Antibody recognition of a cysteine-rich CPCC domain protein

The binder covers a surface of loops, strands and helices on a cysteine-rich CPCC domain-containing protein from Bacillota. Acidic side chains lie there among aromatic rings, isoleucines, a few arginines and stretches of exposed backbone. The binder is an antibody Fv, numbered sequentially along each chain rather than by an antibody scheme. All structures and binding effects described here are predicted by computation, and none is measured in a laboratory.

Target sequence: MKYTCPCCGYRTLGEEPPRTYDICEICFWEDDGIQFSDPDCIGGANIPSLRQAQKNFIVFGACEERCIEFVRKPNEKDEKDPNWKRIDFQVLK

Starting design: VH: QVQLVESGGGVVQPGRSLRLSCAASGFTGLPREMHWVRQAPGKGLEWVAVIDILEDKTYSVDSVKGRFTISRDNSKNTLFLQMNSLRAEDTAVYYCAKARRGRGGSSSLPVWGQGTTVTVSS VL: QSVLTQPPSVSAAPGQKVTISCSGSSSNIGSYGVSWYQQLPGTAPKLLIYDNSYRPSGIPDRFSGSKSGTSTTLGITGLQTGDEADYYCGTYDSSGDRMVFGGGTKLTVL

Predicted starting complex, target first:
């Protein structure tokens, strides 16, 4: 069973976030418990915050630009979680 | 589920070489930052070297610079430590570890292998 | 010799609490996140605390971490005989551009 990557929404992780330390093969996001809980936290396992990494994925297909050569594009065999939403599309709390 | 397994340790004479391997399994993506840490008999932990898949540079402790080289083969998800010109003080258990990057670039080591023993004696 | 200084040993009775100190400088503990490791006899180290005070999944809350200035402390409550181990602090040190560990503290549960 694969679990939802918080950054790109695809089910790529082998264990359920947070704090798995798994890396998504589509966007290269490393599952950091602090950055999962605080999506504006910069400089955890990932240099960008989760919020910024989600924007980056939309723009150039990875959590940050230097990761582009280590990722792959999603294809028709990949499952995107229908319940996943980008943080910027969520109501402010 | 995630696992690191070191191999390649042994008994060698000073001046000789060994190559340690660390096989990574159970990770869904490539581990980004990997370390070698050693522990001499009866002593504490000593950091040895780091490699980060996203950076061109590697780093190592001064006592091994010019002698040890950390490297990796991403197709086999395997980390290496090439140890040349071995000295008696290099005698230790060698652990590989997968890092978690922290705030400000300080890493912690959530995943360790079991270690492989290197003994350098005449 | 260690850049980070720990007491060589501490002891306490089962059920009690103990603290293990780790002292450094502004080039390490004062500037960067600290981790703590437990090493049971004959085993590899295990991460207990990262980024000063956070616990990985599976570490009970009787283990705690804190930092003040250039010193950090591991706290252990409800001591069990299975807690007998060596404990290490670790962090980045900018003066040497490397990860460093404390010299280790042997905990004995009497």

Each mutant is made from the baseline, the best design so far, and compared with it.

1. Heavy-chain Thr28 to Arg is paired with heavy-chain Glu55 to Asp. The threonine, in CDR-H1, hydrogen-bonds to the backbone of target Ile23, while the glutamate, in CDR-H2, grazes target Arg66. The mutant scores below the starting design. It has no reliable modelled pose, so contacts cannot tell us whether the bulkier cation or the shorter acid is responsible.

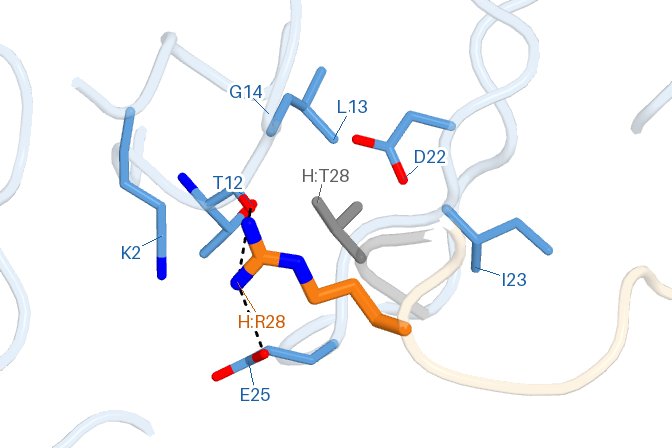
Heavy-chain Thr28 to Arg near target Asp22, Ile23 and Glu25, with the old side chain gray, the new one orange and target residues blue. The close-ups each come from a single predicted structure, whose polar contacts are dashed; a bond that most other predictions lack is treated as absent in the text.

2. The heavy-chain edits are Ile53 to Glu in CDR-H2 and Arg101 to Trp in CDR-H3. Ile53 rests against target Phe28 and Phe70, and Arg101 lies on target Ala45, their backbones hydrogen-bonded. The pair underperforms in silico. No dependable pose emerges, though placing a charge against two phenyl rings is one plausible cost.

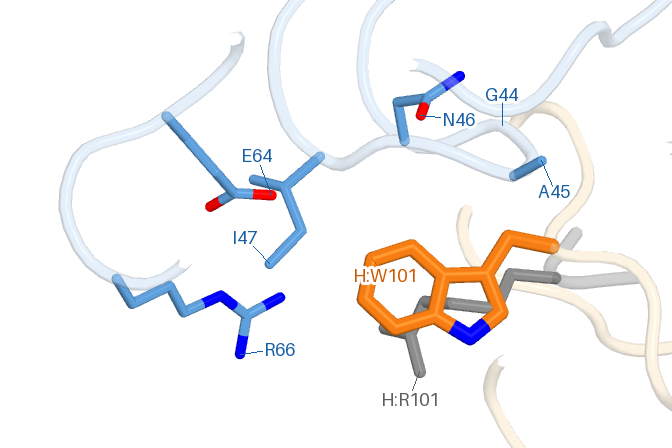
Heavy-chain Arg101 to Trp, laid onto the earlier design's pose, near target Ala45, Asn46 and Glu64.

3. Heavy-chain Gly102 to Pro and Gly104 to Ser alter CDR-H3, where both glycines brush target Gly43 and the first also reaches target Gly44. The result scores below the baseline. Its placement is uncertain, but glycine permits backbone angles that other residues resist, and the loop may need that freedom.

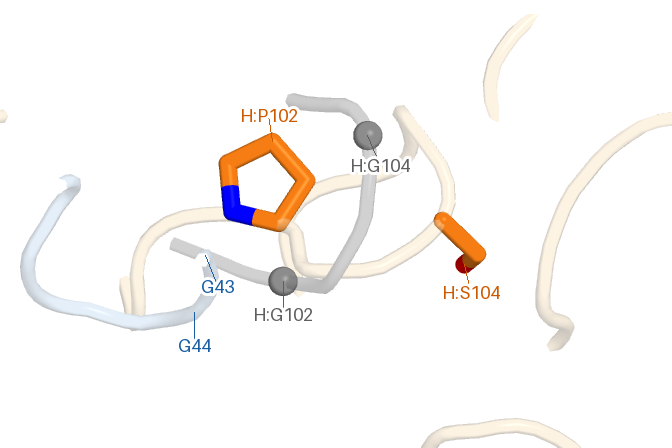
Heavy-chain Gly102 to Pro and Gly104 to Ser beside target Gly43 and Gly44.

4. Two CDR-H1 side chains shrink through heavy-chain Leu30 to Gly and Arg32 to Ser. The leucine lightly touches target Ile23 and Phe28, and the arginine sits near the like charge of target Arg66. This mutant underperforms in silico. Without a trustworthy pose, one can only suggest that lost bulk or a looser loop outweighs any relief from repulsion.

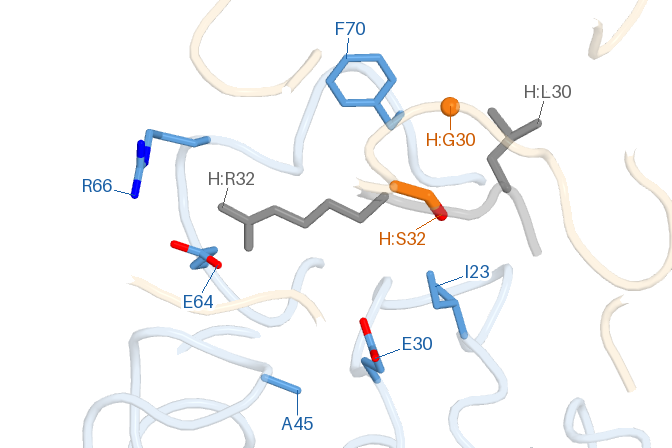
Heavy-chain Arg32 to Ser and Leu30 to Gly, with target Ile23, Glu30 and Arg66.

5. Heavy-chain Leu54 to Ile accompanies heavy-chain Arg100 to His. Leu54, in CDR-H2, nestles among target Phe28, Arg66, Cys67 and Phe70. Arg100, in CDR-H3, lies against target Tyr21 and forms a salt bridge with target Asp32. The mutant scores above the baseline, and both edits are carried forward. Ile54 keeps the same neighbours except Cys67. His100 retains the tyrosine contact and hydrogen-bonds to both target Glu30 and Asp32. Elsewhere, heavy-chain Phe27 meets target Ile23 and light-chain Ser57 meets target Arg19. A compact ring serving two acids may suit this site better than arginine, although its effect is not separated from that of Ile54.

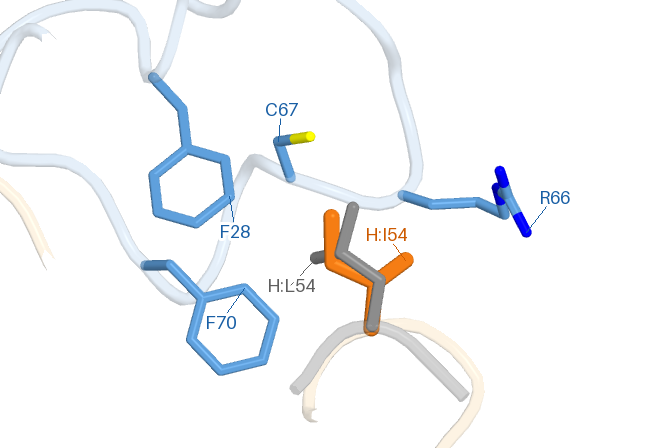
Heavy-chain Leu54 to Ile among target Phe28, Arg66, Cys67 and Phe70.

6. Heavy-chain Gly29 to Leu is combined with heavy-chain Ile53 to Val. The glycine shares a backbone hydrogen bond with target Ile23, and the isoleucine touches target Phe70. The combination scores below the baseline. Neither new residue holds a steady contact, and heavy-chain Phe27 and Thr28 also release target Ile23. The leucine may displace this stretch of CDR-H1, a loss that new contacts from heavy-chain Arg32 and Arg103 apparently do not repay.

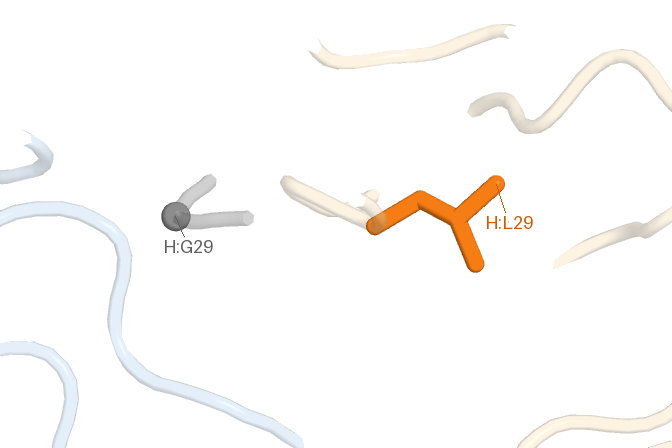
Heavy-chain Gly29 to Leu, with the old binder laid onto the new pose and no target residue close enough to draw.

7. Heavy-chain Pro31 to Val replaces a CDR-H1 residue resting on target Ile23, while heavy-chain Lys98 to Ser replaces the CDR-H3 salt-bridge partner of target Glu30. The mutant scores far below the baseline. No pose is predicted with confidence. Losing a positive charge beside an acid is a likely penalty, but losing proline's rigidity could also matter.

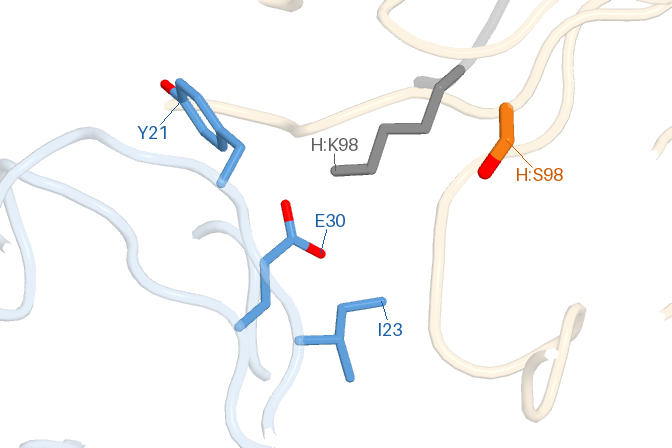
Heavy-chain Lys98 to Ser near target Tyr21, Ile23 and Glu30.

8. The edits are heavy-chain Arg32 to Lys and His100 to Arg. Arg32 still sits near target Arg66, and His100 contacts target Tyr21 while bonding to target Glu30 and Asp32. In silico, the pair underperforms. Lys32 hydrogen-bonds to target Asn46 and the Phe28 backbone and forms a salt bridge with target Glu64. Arg100 pairs with target Asp32 but gives up Glu30 and Tyr21. Since the lysine gains contacts, the loss of histidine seems the likelier cost.

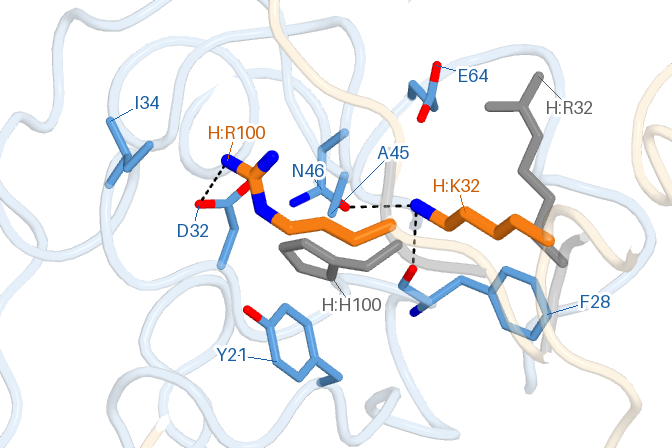
Heavy-chain His100 to Arg and Arg32 to Lys, with target Tyr21, Phe28, Asp32, Asn46 and Glu64.

9. Heavy-chain Arg32 to Lys now comes with light-chain Tyr50 to Asp. The arginine neighbours target Arg66, and the tyrosine, a framework residue, only skims target Ile34. This mutant scores far above the baseline and replaces it. Lys32 lies against target Phe28 and hydrogen-bonds to target Asn46 and the backbones of Phe28 and Ala45. Asp50 touches and hydrogen-bonds to target Tyr21. Heavy-chain Thr28 and Gly29 lose their bonds to target Ile23, while heavy-chain Gln1 gains bonds to target Thr20 and Asp22. Both edits plausibly help, since each exchanges a repulsive or marginal contact for a specific polar one.

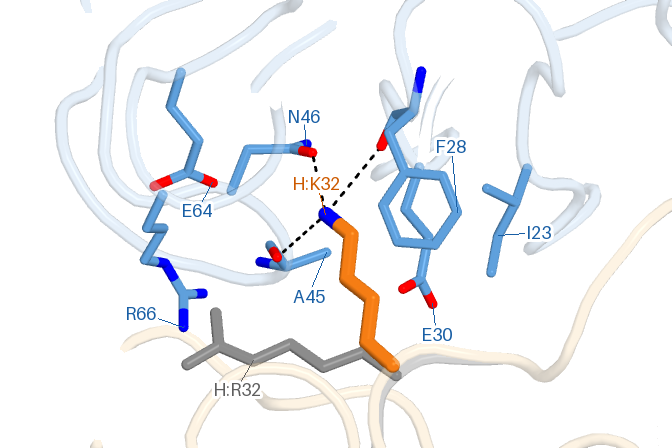
Heavy-chain Arg32 to Lys near target Phe28, Ala45, Asn46 and Arg66.

10. Heavy-chain Lys98 to Asp and Arg101 to Ile both fall in CDR-H3. In this baseline, Lys98 bonds to the backbone of target Tyr21, leans on Ile23 and pairs with Glu30, while Arg101 bonds backbone to backbone with target Ala45. The mutant underperforms by a wide margin in silico. Asp98 faces the like charge of target Glu30, Ile101 has no lasting contact, and heavy-chain Gln1 loses its bonds. Charge reversal at an acidic site is the most direct explanation, though the isoleucine may contribute.

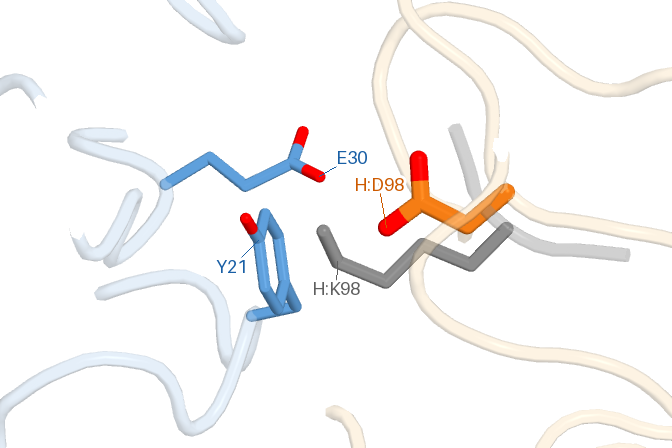
Heavy-chain Lys98 to Asp beside target Tyr21 and Glu30, with the old binder laid onto the new pose.

11. Heavy-chain Thr28 to His is tried with heavy-chain Arg103 to Lys. Thr28 now touches and hydrogen-bonds to target Glu25. Arg103, in CDR-H3, contacts target Cys41 and bonds to the backbone of target Ile42. The mutant scores about level with the baseline, which stays in place. His28 keeps contact with target Glu25 and reaches target Arg72, and Lys103 repeats the arginine's interactions, although heavy-chain His100 loses its bond to target Asp32. The replacements appear to do much the same work as the originals.

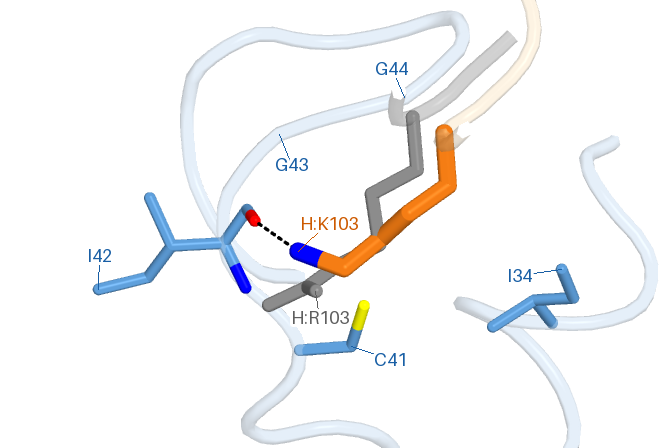
Heavy-chain Arg103 to Lys near target Ile34, Cys41 and Ile42.

12. Heavy-chain Lys32 to Arg and His100 to Arg restore two starting residues. The lysine bonds to target Phe28, Ala45 and Asn46, and the histidine to target Glu30 and Asp32. The result scores far below the baseline. Arg32 loses those bonds and again approaches target Arg66, while Arg100 forms a salt bridge with target Asp32 but misses Glu30. Positive charge alone seems insufficient here, and the reach and shape of each donor probably matter.

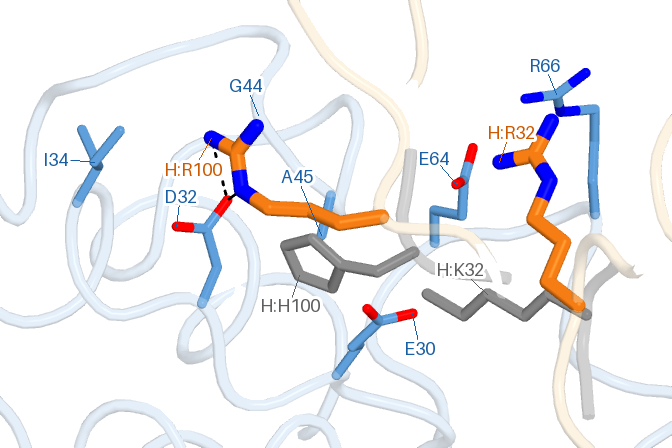
Heavy-chain His100 to Arg and Lys32 to Arg, with target Glu30, Asp32, Ala45 and Arg66.

13. Heavy-chain Ile53 to Asn is joined by light-chain Asp50 to Arg. Ile53 makes only glancing contact with target Phe70, whereas Asp50 hydrogen-bonds to target Tyr21. The mutant underperforms heavily in silico. Its binding geometry is unresolved, so the cause remains open. A long cation may fit poorly where the short acid meets the tyrosine, and asparagine may be too polar for the aromatic patch.

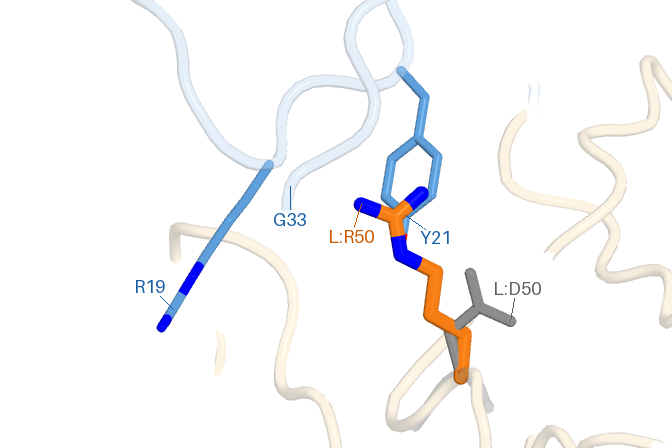
Light-chain Asp50 to Arg, laid onto the earlier design's pose, near target Arg19, Tyr21 and Gly33.

14. Heavy-chain Lys32 to Arg is paired with heavy-chain Ile54 to Leu. Lys32 bonds to target Phe28, Ala45 and Asn46, and Ile54 sits against target Phe28, Arg66 and Phe70. The pair scores below the baseline. Leu54 keeps these neighbours and adds target Cys67. Arg32 still touches target Phe28 but lacks the lysine's hydrogen bonds and lies near target Arg66. Heavy-chain Thr28 and Gly29 regain their bonds to target Ile23 as Gln1 loses its own. With the leucine well accommodated, position 32 is the more probable source of the decline.

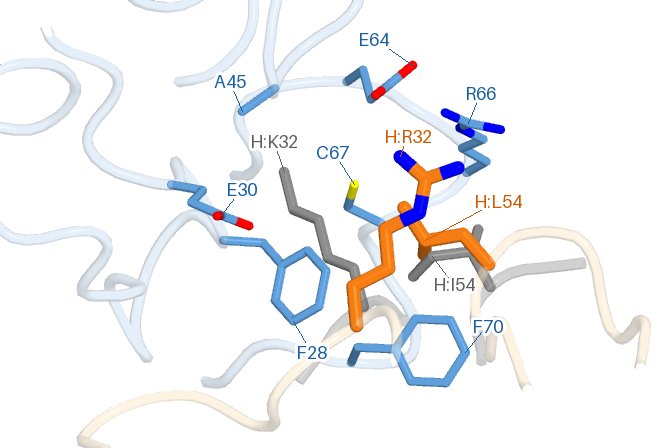
Heavy-chain Ile54 to Leu and Lys32 to Arg among target Phe28, Arg66, Cys67 and Phe70.

15. Heavy-chain Phe27 to Asn in CDR-H1 accompanies light-chain Asp51 to Tyr in CDR-L2. The phenylalanine lies across target Ile23, Glu25 and Phe28, and the aspartate scarcely reaches target Ile34. The mutant outperforms the baseline in silico, and both edits are kept. Asn27 hydrogen-bonds to target Asp22 and the backbone of target Thr12, and Tyr51 settles against target Ile34. Heavy-chain Thr28 gains contact with target Ile23, while heavy-chain Lys98 loses its salt bridge. An aromatic ring should suit isoleucine better than a carboxylate does, but the new amide bonds could equally explain the gain.

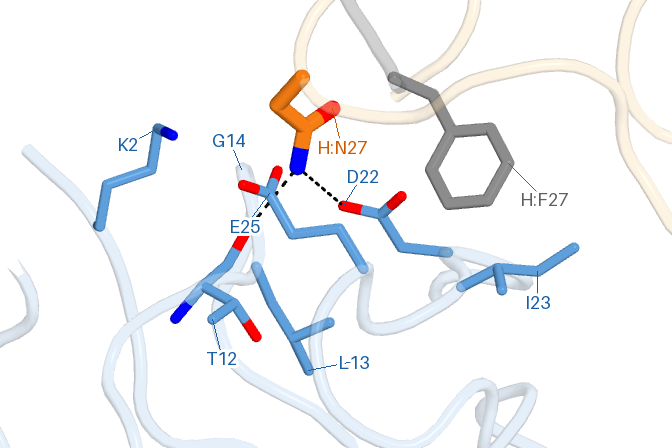
Heavy-chain Phe27 to Asn near target Thr12, Asp22, Ile23 and Glu25.

16. Methionine enters twice, through heavy-chain Lys98 to Met and light-chain Pro56 to Met. The lysine bonds to the backbone of target Tyr21 and touches target Ile23, and the proline, in CDR-L2, rests on the same tyrosine. This mutant scores far below the baseline. No credible pose is available. Methionine approximates lysine's length but cannot donate its side-chain hydrogen bond, and replacing proline may also loosen the light-chain loop.

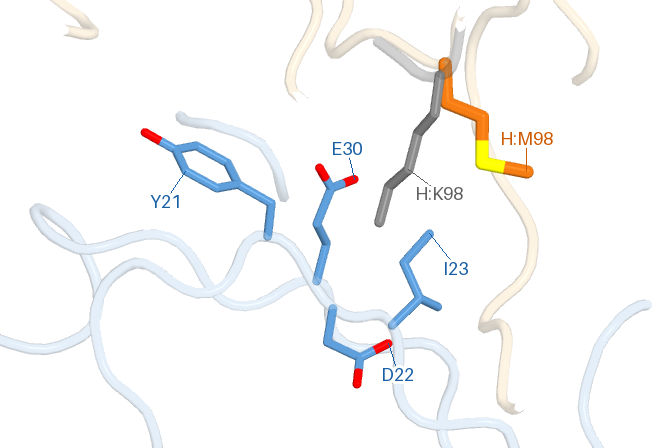
Heavy-chain Lys98 to Met, laid onto the earlier design's pose, near target Tyr21, Ile23 and Glu30.

17. Heavy-chain Asn27 to Phe and Lys32 to Arg return CDR-H1 to its starting sequence. Asn27 bonds to target Thr12 and Asp22, and Lys32 to target Phe28, Ala45 and Asn46. In silico, the mutant greatly underperforms. Phe27 finds no stable partner, and Arg32 is again close to target Arg66. Heavy-chain Lys98 recovers its salt bridge with target Glu30, but this and other gains apparently cannot offset two lost sets of hydrogen bonds.

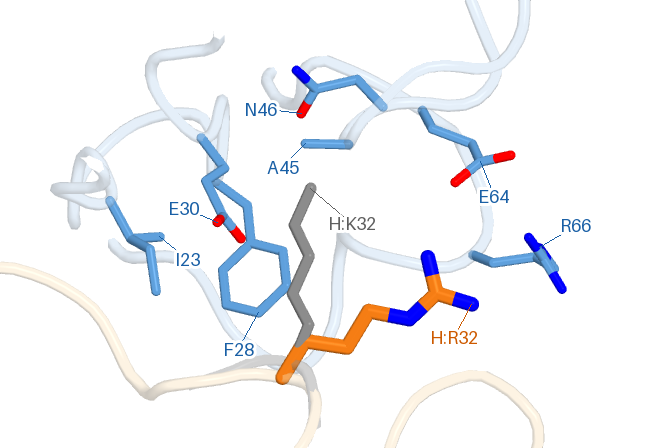
Heavy-chain Lys32 to Arg near target Phe28, Ala45, Asn46 and Arg66.

The best design overall is mutant 15, which scores far above the start and has a confidently predicted interface. It carries heavy-chain Phe27 to Asn, Arg32 to Lys, Leu54 to Ile and Arg100 to His, together with light-chain Tyr50 to Asp and Asp51 to Tyr.

Final design: VH: QVQLVESGGGVVQPGRSLRLSCAASGNTGLPKEMHWVRQAPGKGLEWVAVIDIIEDKTYSVDSVKGRFTISRDNSKNTLFLQMNSLRAEDTAVYYCAKAHRGRGGSSSLPVWGQGTTVTVSS VL: QSVLTQPPSVSAAPGQKVTISCSGSSSNIGSYGVSWYQQLPGTAPKLLIDYNSYRPSGIPDRFSGSKSGTSTTLGITGLQTGDEADYYCGTYDSSGDRMVFGGGTKLTVL

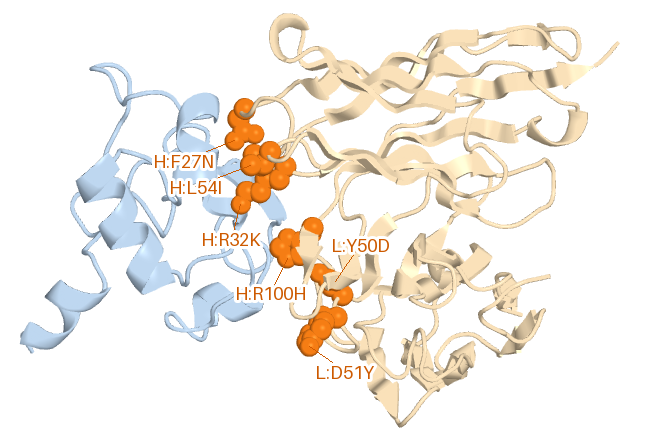
The whole final complex, with the target pale blue, the binder pale orange and side chains that differ from the start as orange spheres.

The predictions favor a binder that surrounds target Tyr21 and places well-fitted hydrogen-bond donors against the nearby acids and exposed backbone. Because the edits come in pairs, preferences at single positions remain inferences. In the heavy chain, the favored core is Lys32 for target Asn46 and the Phe28 and Ala45 backbones, Lys98 for the target Tyr21 backbone, and His100 for target Glu30 and Asp32. Light-chain Asp50 offers the tyrosine a short polar partner, while light-chain Leu47 and Pro56 and heavy-chain Pro110 supply nonpolar contact around it.

Beyond this core, the predictions favor a branched hydrophobic side chain at heavy-chain 54 against target Phe28 and Phe70, a small amide at heavy-chain 27 beside target Thr12 and Asp22, and an aromatic ring at light-chain 51 against target Ile34. Heavy-chain 28 and 103 tolerate histidine and lysine, respectively. Predicted binding is poorer in mutants that restore arginine at heavy-chain 32 or 100, replace heavy-chain Lys98, make heavy-chain 53 polar, put arginine at light-chain 50, or give side chains to the glycines at heavy-chain 29, 102 and 104.